# An antibody Fv against ribosomal RNA methyltransferase H

The surface this antibody covers centres on a helix where exposed phenylalanines sit among charged and polar side chains. A strand runs along one side, and a loop and a second helix lie on the other. It belongs to ribosomal RNA large subunit methyltransferase H from Pseudomonadota.

Target sequence: MKITLGVIGKCKAGSPEGEIIARYAERMKWTLNIREKDNASQQDEARFLQFCIAPGAKVVVLDERGKNISSPELAGIVENWMLSGCSEICFLIGGADGHLDSTRQKADLLLSFGRLTLPHILMRAVLTEQIYRIETIIGGHPYHRA

Starting Fv: VH: EVKLEESGGGLVQPGGSMKLSCAASGFTVSKNSMDWVRQSPEKGLEWVAEIKNKKDKIAIHYAESVKGRFTVSRDDSKSSVYLQMNSLRAEDTGIYYCSGQLLRYWGQGTLVTVSA VL: QVVLTQSPGIMSASPGEKVTITCSASSSLDSMYWFQQKPGTSPKLWIYSTDFLASGVPARFRGSGSGTSYSLTISRMEAEDAATYYCQQSDSYPLTFGGGTKLEIK

Modelled complex:
Amino acid sequence: MKITLGVIGKCKAGSPEGEIIARYAERMKWTLNIREKDNASQQDEARFLQFCIAPGAKVVVLDERGKNISSPELAGIVENWMLSGCSEICFLIGGADGHLDSTRQKADLLLSFGRLTLPHILMRAVLTEQIYRIETIIGGHPYHRA
Amino acid sequence: EVKLEESGGGLVQPGGSMKLSCAASGFTVSKNSMDWVRQSPEKGLEWVAEIKNKKDKIAIHYAESVKGRFTVSRDDSKSSVYLQMNSLRAEDTGIYYCSGQLLRYWGQGTLVTVSA
Amino acid sequence: QVVLTQSPGIMSASPGEKVTITCSASSSLDSMYWFQQKPGTSPKLWIYSTDFLASGVPARFRGSGSGTSYSLTISRMEAEDAATYYCQQSDSYPLTFGGGTKLEIK
């Protein structure tokens, strides 16, 4: 499985969030590619994020309006995509002003991490951990303990 | 694989009408903006019109040179986009490209010649 | 409307030569997009969001710039790079393109 993260905001390599991202990226068997863009107008951010989507990829948009689901539920969705022949998933994290409707409409899954507000760089680190976690659930690795 | 295929071009007299079609495959028209761009030796690449994704009906935009004469539309059940061109002028002559996802994907183009 | 002015209009480069094509905008932009076109073909996305290479674009290409000044650079010219290059903006309607730079191989 190839995973692309299209994200707004640059993360410093030595920051706590950057170290968390690197830790889980090293542990994954899936390929993780992160594409970062500095904050800009919502329109410019949206064009960048939508260009991160590879043809045929499944799209997960992180948004407050998304479904709040468990890690096993997310793993189930991804596993069904894999069984249907999906080889690439693109996760999109917007800037502080959120996504345009055009970006949300690209989603095969609109995903929320709950009602709490998180900084977008921290959300990126949390998402990276969750991607590793769902890989372990699908593969039966004991990292996830239900 | 994304494919966009334009059709409907040809020779037309000034003041005439023509409808261009763009068929899409490997690509969900209802989830994307679709654009028409034309190309001529005199003006190069010239953006003509954009129709945003299905839910964004208000966001239809036209170049000033074609506003009131051209109409962009879509049929999501046929994965198709159309350009109705009325009151054609010699300066409308060019290759007309269909483009998708904010100018990411392009068709092969169809030639429109407006000549007496 | 935002006017994009490309320079030069035509240029030639020998194999291995560094090439720089410029695009200046009449007002400040957030990003620039670049398209390659070869004779008898449609434009192809080449560089998106100022400095990201489109899929399949060789690593010798680089995009850069901000505000009103943008460029496309080829670190070492190859024969297959001969084409016309267009800059393009979508910050505001109408969407506009530069006039193109025809790049030829010597």

Every structure and outcome here comes from computation, and no affinity has been measured. Binder residues carry H: or L: for the heavy or light chain and are numbered sequentially along each, while target residues have no prefix.

At the start, the light chain covers the strand at R35 and K37 and the central helix at D44, R47, F48 and F51. CDR-H3 meets that helix near its end, around Q50 to I53, and the other heavy loops reach Q105 and K106 on the second helix. Each design is made from the working design, the best so far, and compared with it.

## The end of the central helix and the strand

The first design is H:K31R/H:R104Y, and predicted binding is greatly reduced. H:K31 only grazes Q105 and K106, whereas H:R104, in CDR-H3, lies against F51 and hydrogen-bonds to the backbone of F51 and I53. Arginine suits the free carbonyls at a helix end, and tyrosine may be unable to serve them. The variant has no reliable pose to check this against, and the starting Fv stays.

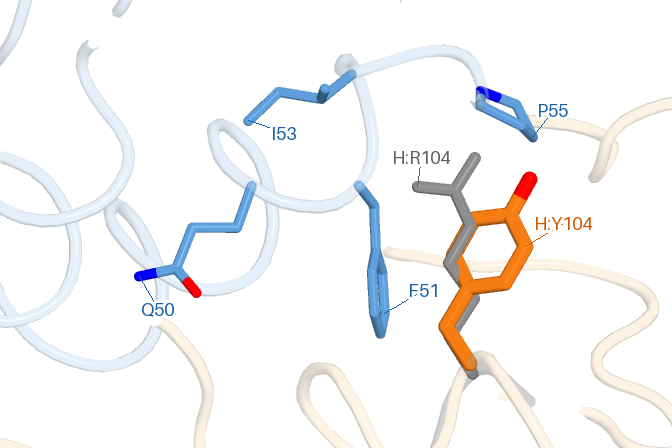
H:R104Y near Q50, F51, I53 and P55, with the old side chain gray, the new one orange and target residues blue. In every panel, a dashed line is a polar contact in that particular model; the text follows the consensus of the predictions, so the two can differ.

With H:K54E/H:Q101W, predicted binding is improved. Position H:54, in CDR-H2, makes no lasting contact as either residue. In CDR-H3, the tryptophan keeps the glutamine's hydrogen bond to the Q50 backbone and also settles against I53 and K106. H:L102 picks up Q50, while H:N53 loses its bond to Q105 and L:D30 loses its contacts with A40 and the S41 backbone. Burying more surface while keeping the polar anchor is the likely benefit, though the two changes are not separated. Both enter the working design.

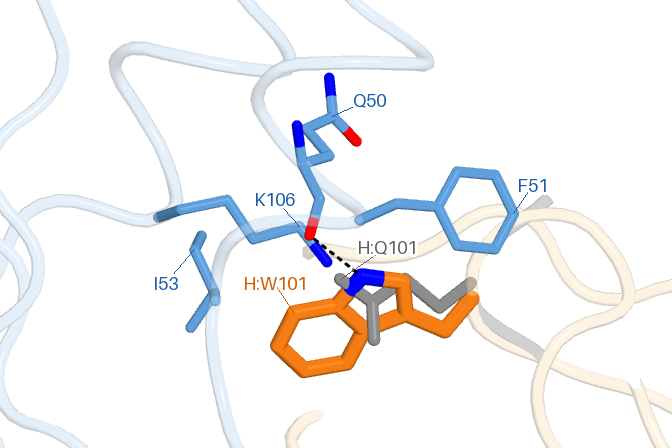
H:Q101W beside Q50, F51, I53 and K106.

Next comes H:D56G/L:F52W, which improves predicted binding. H:56, in CDR-H2, has no persistent contact before or after. In CDR-L2, L:F52 rests on F48, and the larger indole extends to R35 and E36, hydrogen-bonding to the E36 backbone. That reach onto the strand may help, but the glycine could also act through loop shape or the removal of a charge. Both changes are carried forward.

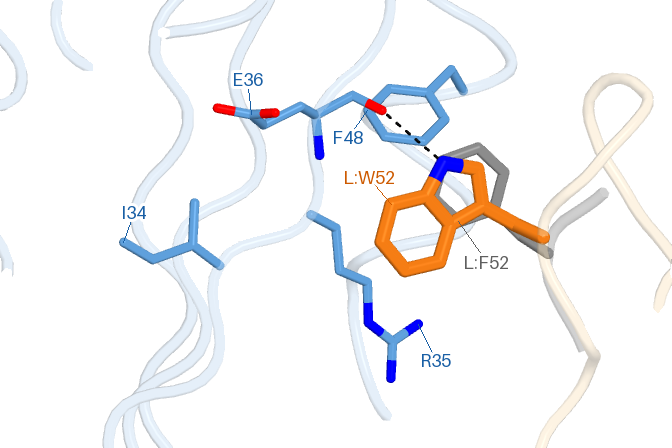
L:F52W with I34, R35, E36 and F48.

H:N32D/H:R104H reduces predicted binding sharply. In the working design, H:N32 of CDR-H1 hydrogen-bonds to K106, and H:R104 spans F51 and the I53 backbone. The variant cannot be placed with confidence. Histidine is shorter than arginine and mostly neutral, so it may fall short of that backbone, but the aspartate could share the blame.

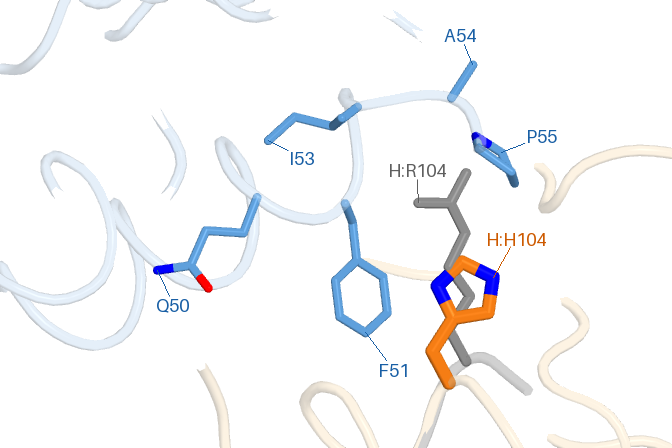
H:R104H near Q50, F51, I53, A54 and P55.

## The CDR1 loops and their neighbours

For H:S30H/L:S31T, predicted binding is much reduced. H:30 stays at the fringe of Q105 either way. L:S31 hydrogen-bonds to D44, while the threonine merely leans against it. L:S49 also loses its bond to K37, though H:K31 gains a backbone bond to K106. My reading is that the added methyl group keeps the hydroxyl from facing the carboxylate, leaving D44 covered but less well satisfied.

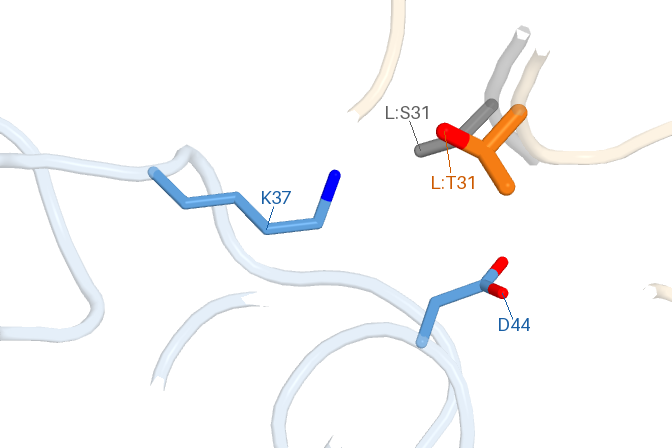
L:S31T beside K37 and D44.

A large reduction in predicted binding follows H:Y105R/L:Y33F. H:Y105, in CDR-H3, only brushes P55, and L:Y33, in CDR-L1, sits against F51. No dependable model of the variant emerges. Phenylalanine should preserve the ring contact, so the old contacts do not explain the loss. Either tyrosine might help support the binding loops.

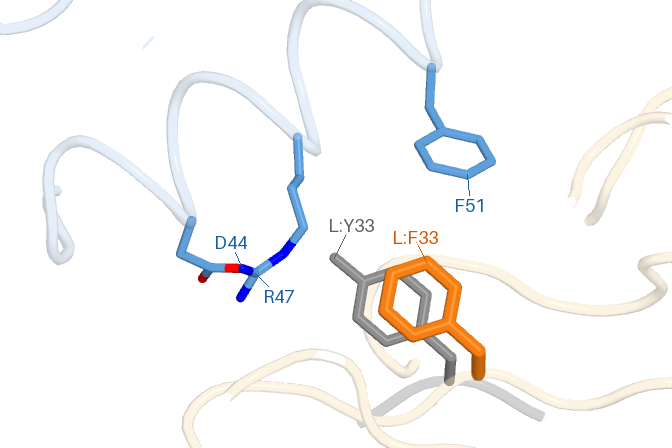
L:Y33F with D44, R47 and F51.

H:K31E/H:N32D leaves predicted binding greatly reduced. H:31 remains marginal to Q105 and K106, and the aspartate at H:32 turns the hydrogen bond with K106 into a salt bridge. On contacts alone this looks attractive. Exposed salt bridges often repay little of the cost of shedding water, however, and the added negative charge may sit poorly near target D108. Both designs containing H:N32D fare badly.

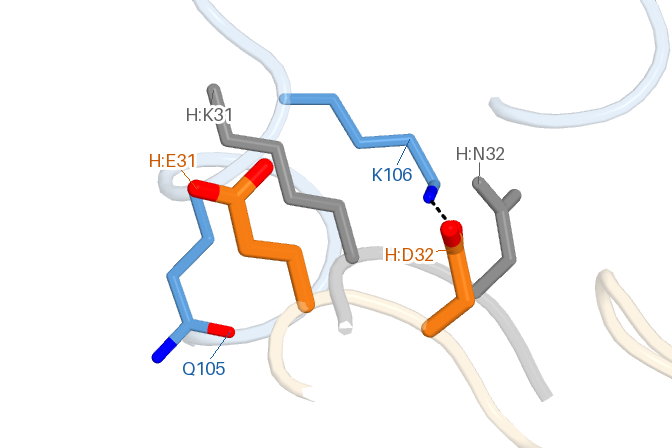
H:K31E/H:N32D facing Q105 and K106.

## The second helix and the aromatic patch

In the design H:N53Y/H:R104I, predicted binding is again strongly reduced. The tyrosine in CDR-H2 makes fuller contact with Q105 than the asparagine does, and H:K31 gains a backbone bond to K106. Isoleucine at H:104 still touches F51, but the hydrogen bond to the I53 backbone is gone. This suggests that hydrophobic contact is only part of the arginine's job, although a cost from the tyrosine cannot be excluded.

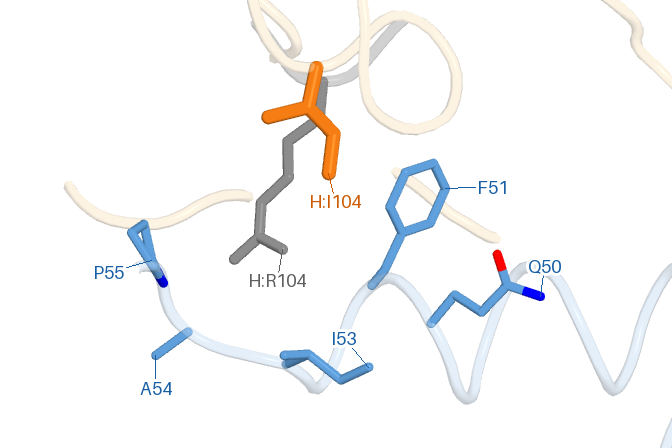
H:R104I near Q50, F51, I53, A54 and P55.

Predicted binding is improved by H:N32Y/L:W52F. The tyrosine gives up the hydrogen bond to K106 and lies against both Q50 and K106, bridging the helices. L:52, a phenylalanine once more, loses R35 and the E36 backbone bond but contacts E36, K37 and F48. Elsewhere, H:K31 bonds through its backbone to K106, H:W101 reaches P55, L:D30 forms a salt bridge with R47, and L:S90 loses its packing against R47.

A ring lying along the aliphatic parts of glutamine and lysine plausibly offers more than an exposed hydrogen bond, though the tyrosine is not tested alone. The tryptophan at L:52 appears dispensable in this setting. This becomes the working design.

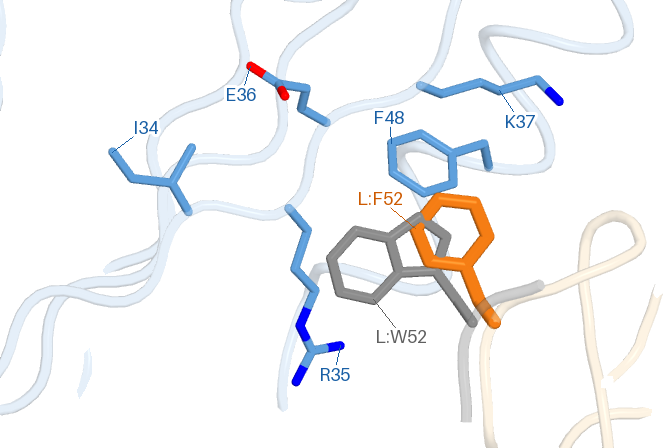
L:W52F with I34, R35, E36, K37 and F48.

H:L102H/H:R104H brings a steep reduction in predicted binding, with no trustworthy pose. H:L102 normally fits against R47 and F51, next to the hold of H:R104 on F51 and the I53 backbone. Two polar imidazoles probably cover F51 poorly, besides giving up the arginine's reach.

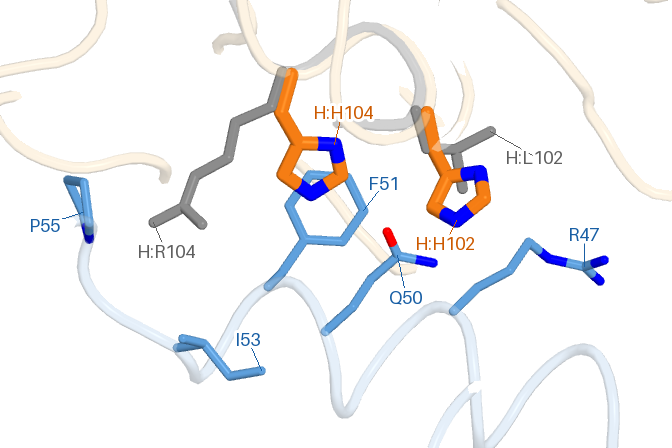
H:L102H/H:R104H overlaid on the earlier design's pose, with R47, Q50, F51, I53 and P55.

With H:K55N/L:F52Y, predicted binding is essentially unchanged. H:55, in CDR-H2, skims D101 and Q105 as either residue. The tyrosine keeps F48 and hydrogen-bonds to the E36 backbone in place of packing against E36 and K37. H:K31 gains a salt bridge with D108, and L:S49 loses contact with F48. These exchanges seem to balance, and the working design stays as it is.

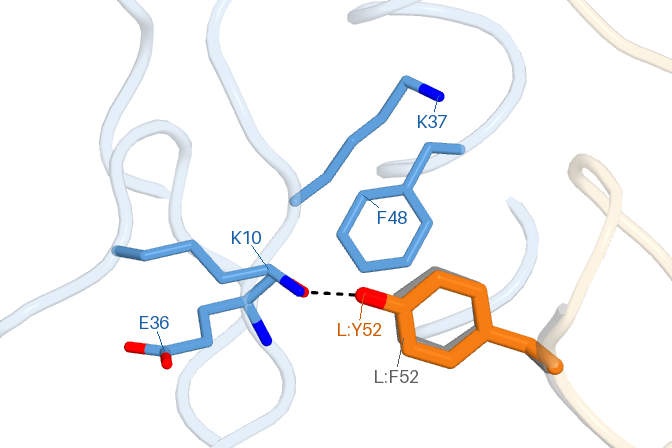
L:F52Y beside K10, E36, K37 and F48.

## Around R47, F48 and F51

The pair H:L102R/L:Y48M reduces predicted binding heavily, and the model finds no convincing placement. L:Y48 is a framework residue, yet it hydrogen-bonds to R35 and nestles against F48 and F51. Methionine offers neither its ring nor its hydroxyl. Arginine at H:102 would meanwhile put a positive charge where the leucine touches R47, so either change could be responsible.

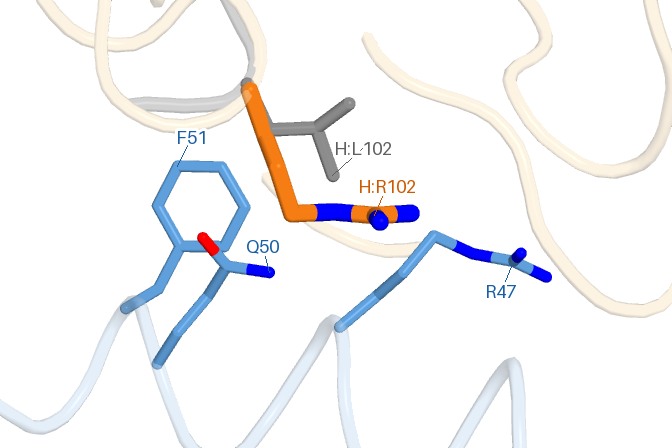
H:L102R overlaid on the earlier design's pose, with R47, Q50 and F51.

Under H:L102E/L:S49D, predicted binding is reduced. The glutamate keeps F51 but leaves R47 for Q50, to which it hydrogen-bonds. In CDR-L2, the aspartate keeps F48 and converts the serine's hydrogen bond with K37 into a salt bridge, but it also lies close to D44. L:Y33 and L:S90 gain contact with R47, while L:D30 loses its salt bridge there and L:F52 loses K37. Repulsion from D44 and a charge beside F51 may outweigh the new bonds.

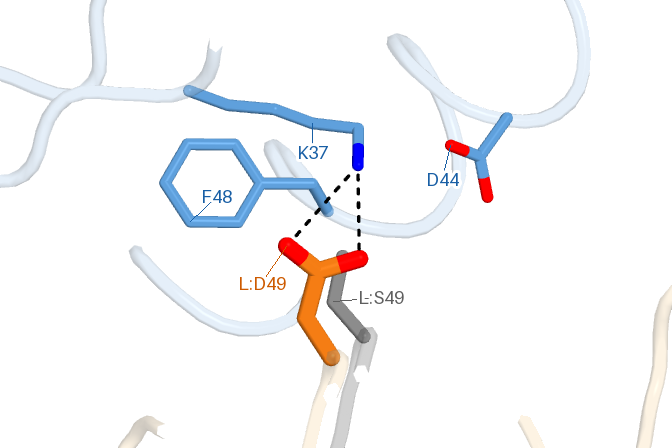
L:S49D with K37, D44 and F48.

For L:Y48R/L:D91N, the reduction in predicted binding is large, and the pose is unresolved. Arginine would replace the tyrosine's fit against F48 and F51 with a charge facing R35. In CDR-L3, asparagine would relieve the proximity of L:D91 to the like-charged D44, but at the price of its salt bridge with R47.

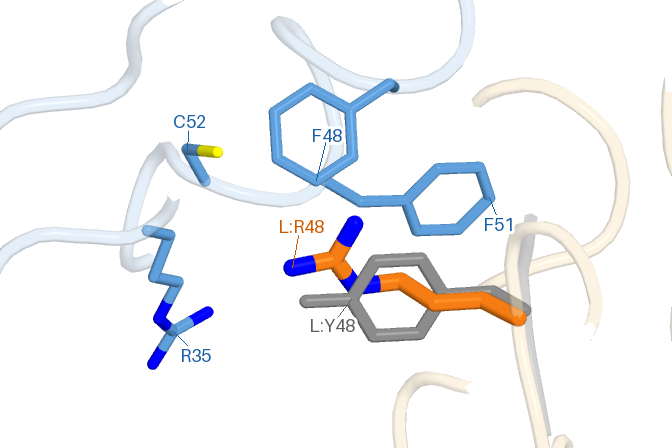
L:Y48R overlaid on the earlier design's pose, with R35, F48, F51 and C52.

H:Y105F/L:S90V results in reduced predicted binding. The phenylalanine sits more closely against P55, and the valine in CDR-L3 keeps the backbone hydrogen bond to R47 while adding nonpolar contact. However, L:D30 loses its salt bridge with R47 and moves away from D44, and L:S49 loses F48. The branched valine may disturb the polar arrangement around R47, so that extra local packing brings no net gain.

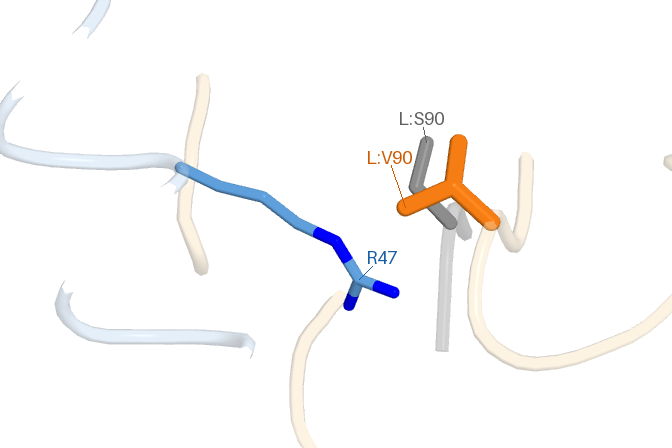
L:S90V beside R47.

Predicted binding is severely reduced with L:D30Y/L:Y48N, which yields no credible pose. L:D30, in CDR-L1, hydrogen-bonds to S41 and pairs with R47 despite lying against D44. Tyrosine would remove the like-charge pairing but also the salt bridge, and it needs more room. Asparagine at L:48 is probably too small to cover F48 and F51 while reaching R35.

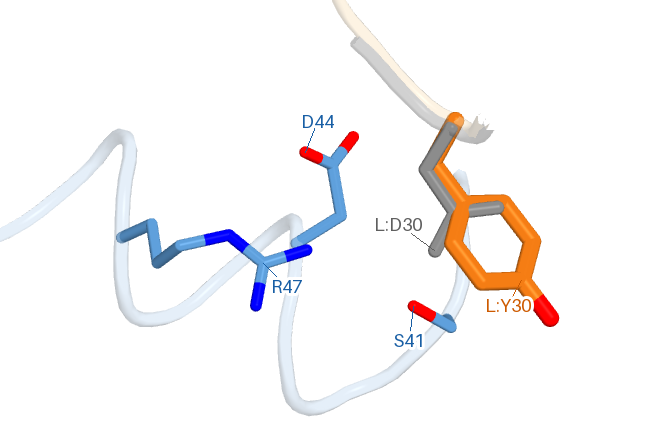
L:D30Y overlaid on the earlier design's pose, with S41, D44 and R47.

L:F52I/L:S90I greatly reduces predicted binding, and the complex cannot be modelled with assurance. L:F52 presents a flat face to E36, K37 and F48, which isoleucine may not reproduce. L:S90 binds R47 through its backbone, so bulk there might crowd the site, as suspected for valine.

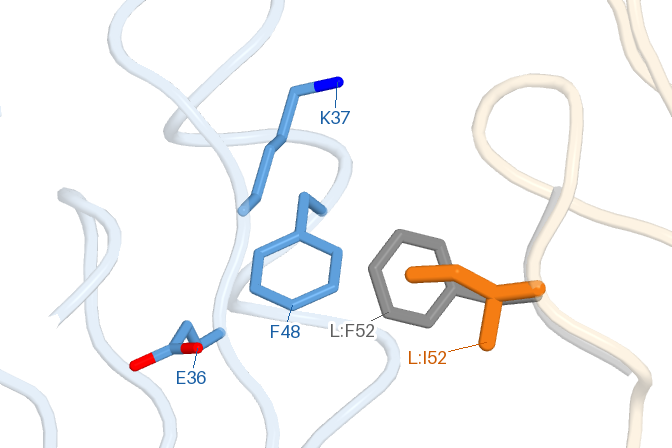
L:F52I overlaid on the earlier design's pose, with E36, K37 and F48.

## The whole interface

The best design overall is the one reached with H:N32Y/L:W52F. It differs from the start by H:N32Y/H:K54E/H:D56G/H:Q101W, the light chain having returned to its original sequence. Its predicted binding is greatly improved over the start, and its interface is modelled with confidence.

Final Fv: VH: EVKLEESGGGLVQPGGSMKLSCAASGFTVSKYSMDWVRQSPEKGLEWVAEIKNEKGKIAIHYAESVKGRFTVSRDDSKSSVYLQMNSLRAEDTGIYYCSGWLLRYWGQGTLVTVSA VL: QVVLTQSPGIMSASPGEKVTITCSASSSLDSMYWFQQKPGTSPKLWIYSTDFLASGVPARFRGSGSGTSYSLTISRMEAEDAATYYCQQSDSYPLTFGGGTKLEIK

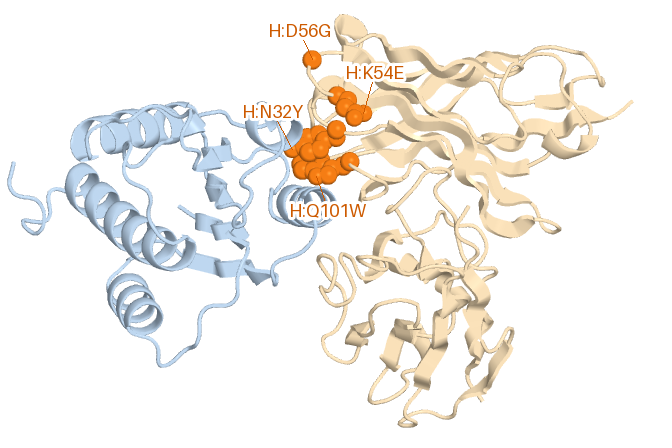
The final complex, with the target pale blue, the binder pale orange and side chains that differ from the start as orange spheres.

The predictions favor aromatic and aliphatic cover over F48 and F51, supplied by L:Y48, L:Y33, L:L45 and H:L102, with a hydrogen-bonding group where the target offers a partner. That means tyrosine at L:48 for R35 and arginine at H:104 for the I53 backbone. Every design replacing H:R104, L:Y48 or H:L102 has reduced predicted binding, although each also carries a second change.

Toward the second helix, the models favor large rings: tryptophan at H:101 against Q50, I53 and P55, and tyrosine at H:32 against Q50 and K106. At L:52, phenylalanine, tyrosine and tryptophan all appear acceptable.

Around K37, D44 and R47, they favor small polar side chains, with serines at L:31, L:49 and L:90 and aspartates at L:30 and L:91. The changes to avoid, on this computed evidence, are branched residues at L:31 or L:90, a charge at H:102, and acids added at H:32 or L:49 for a salt bridge, since those bridges can form while predicted binding falls.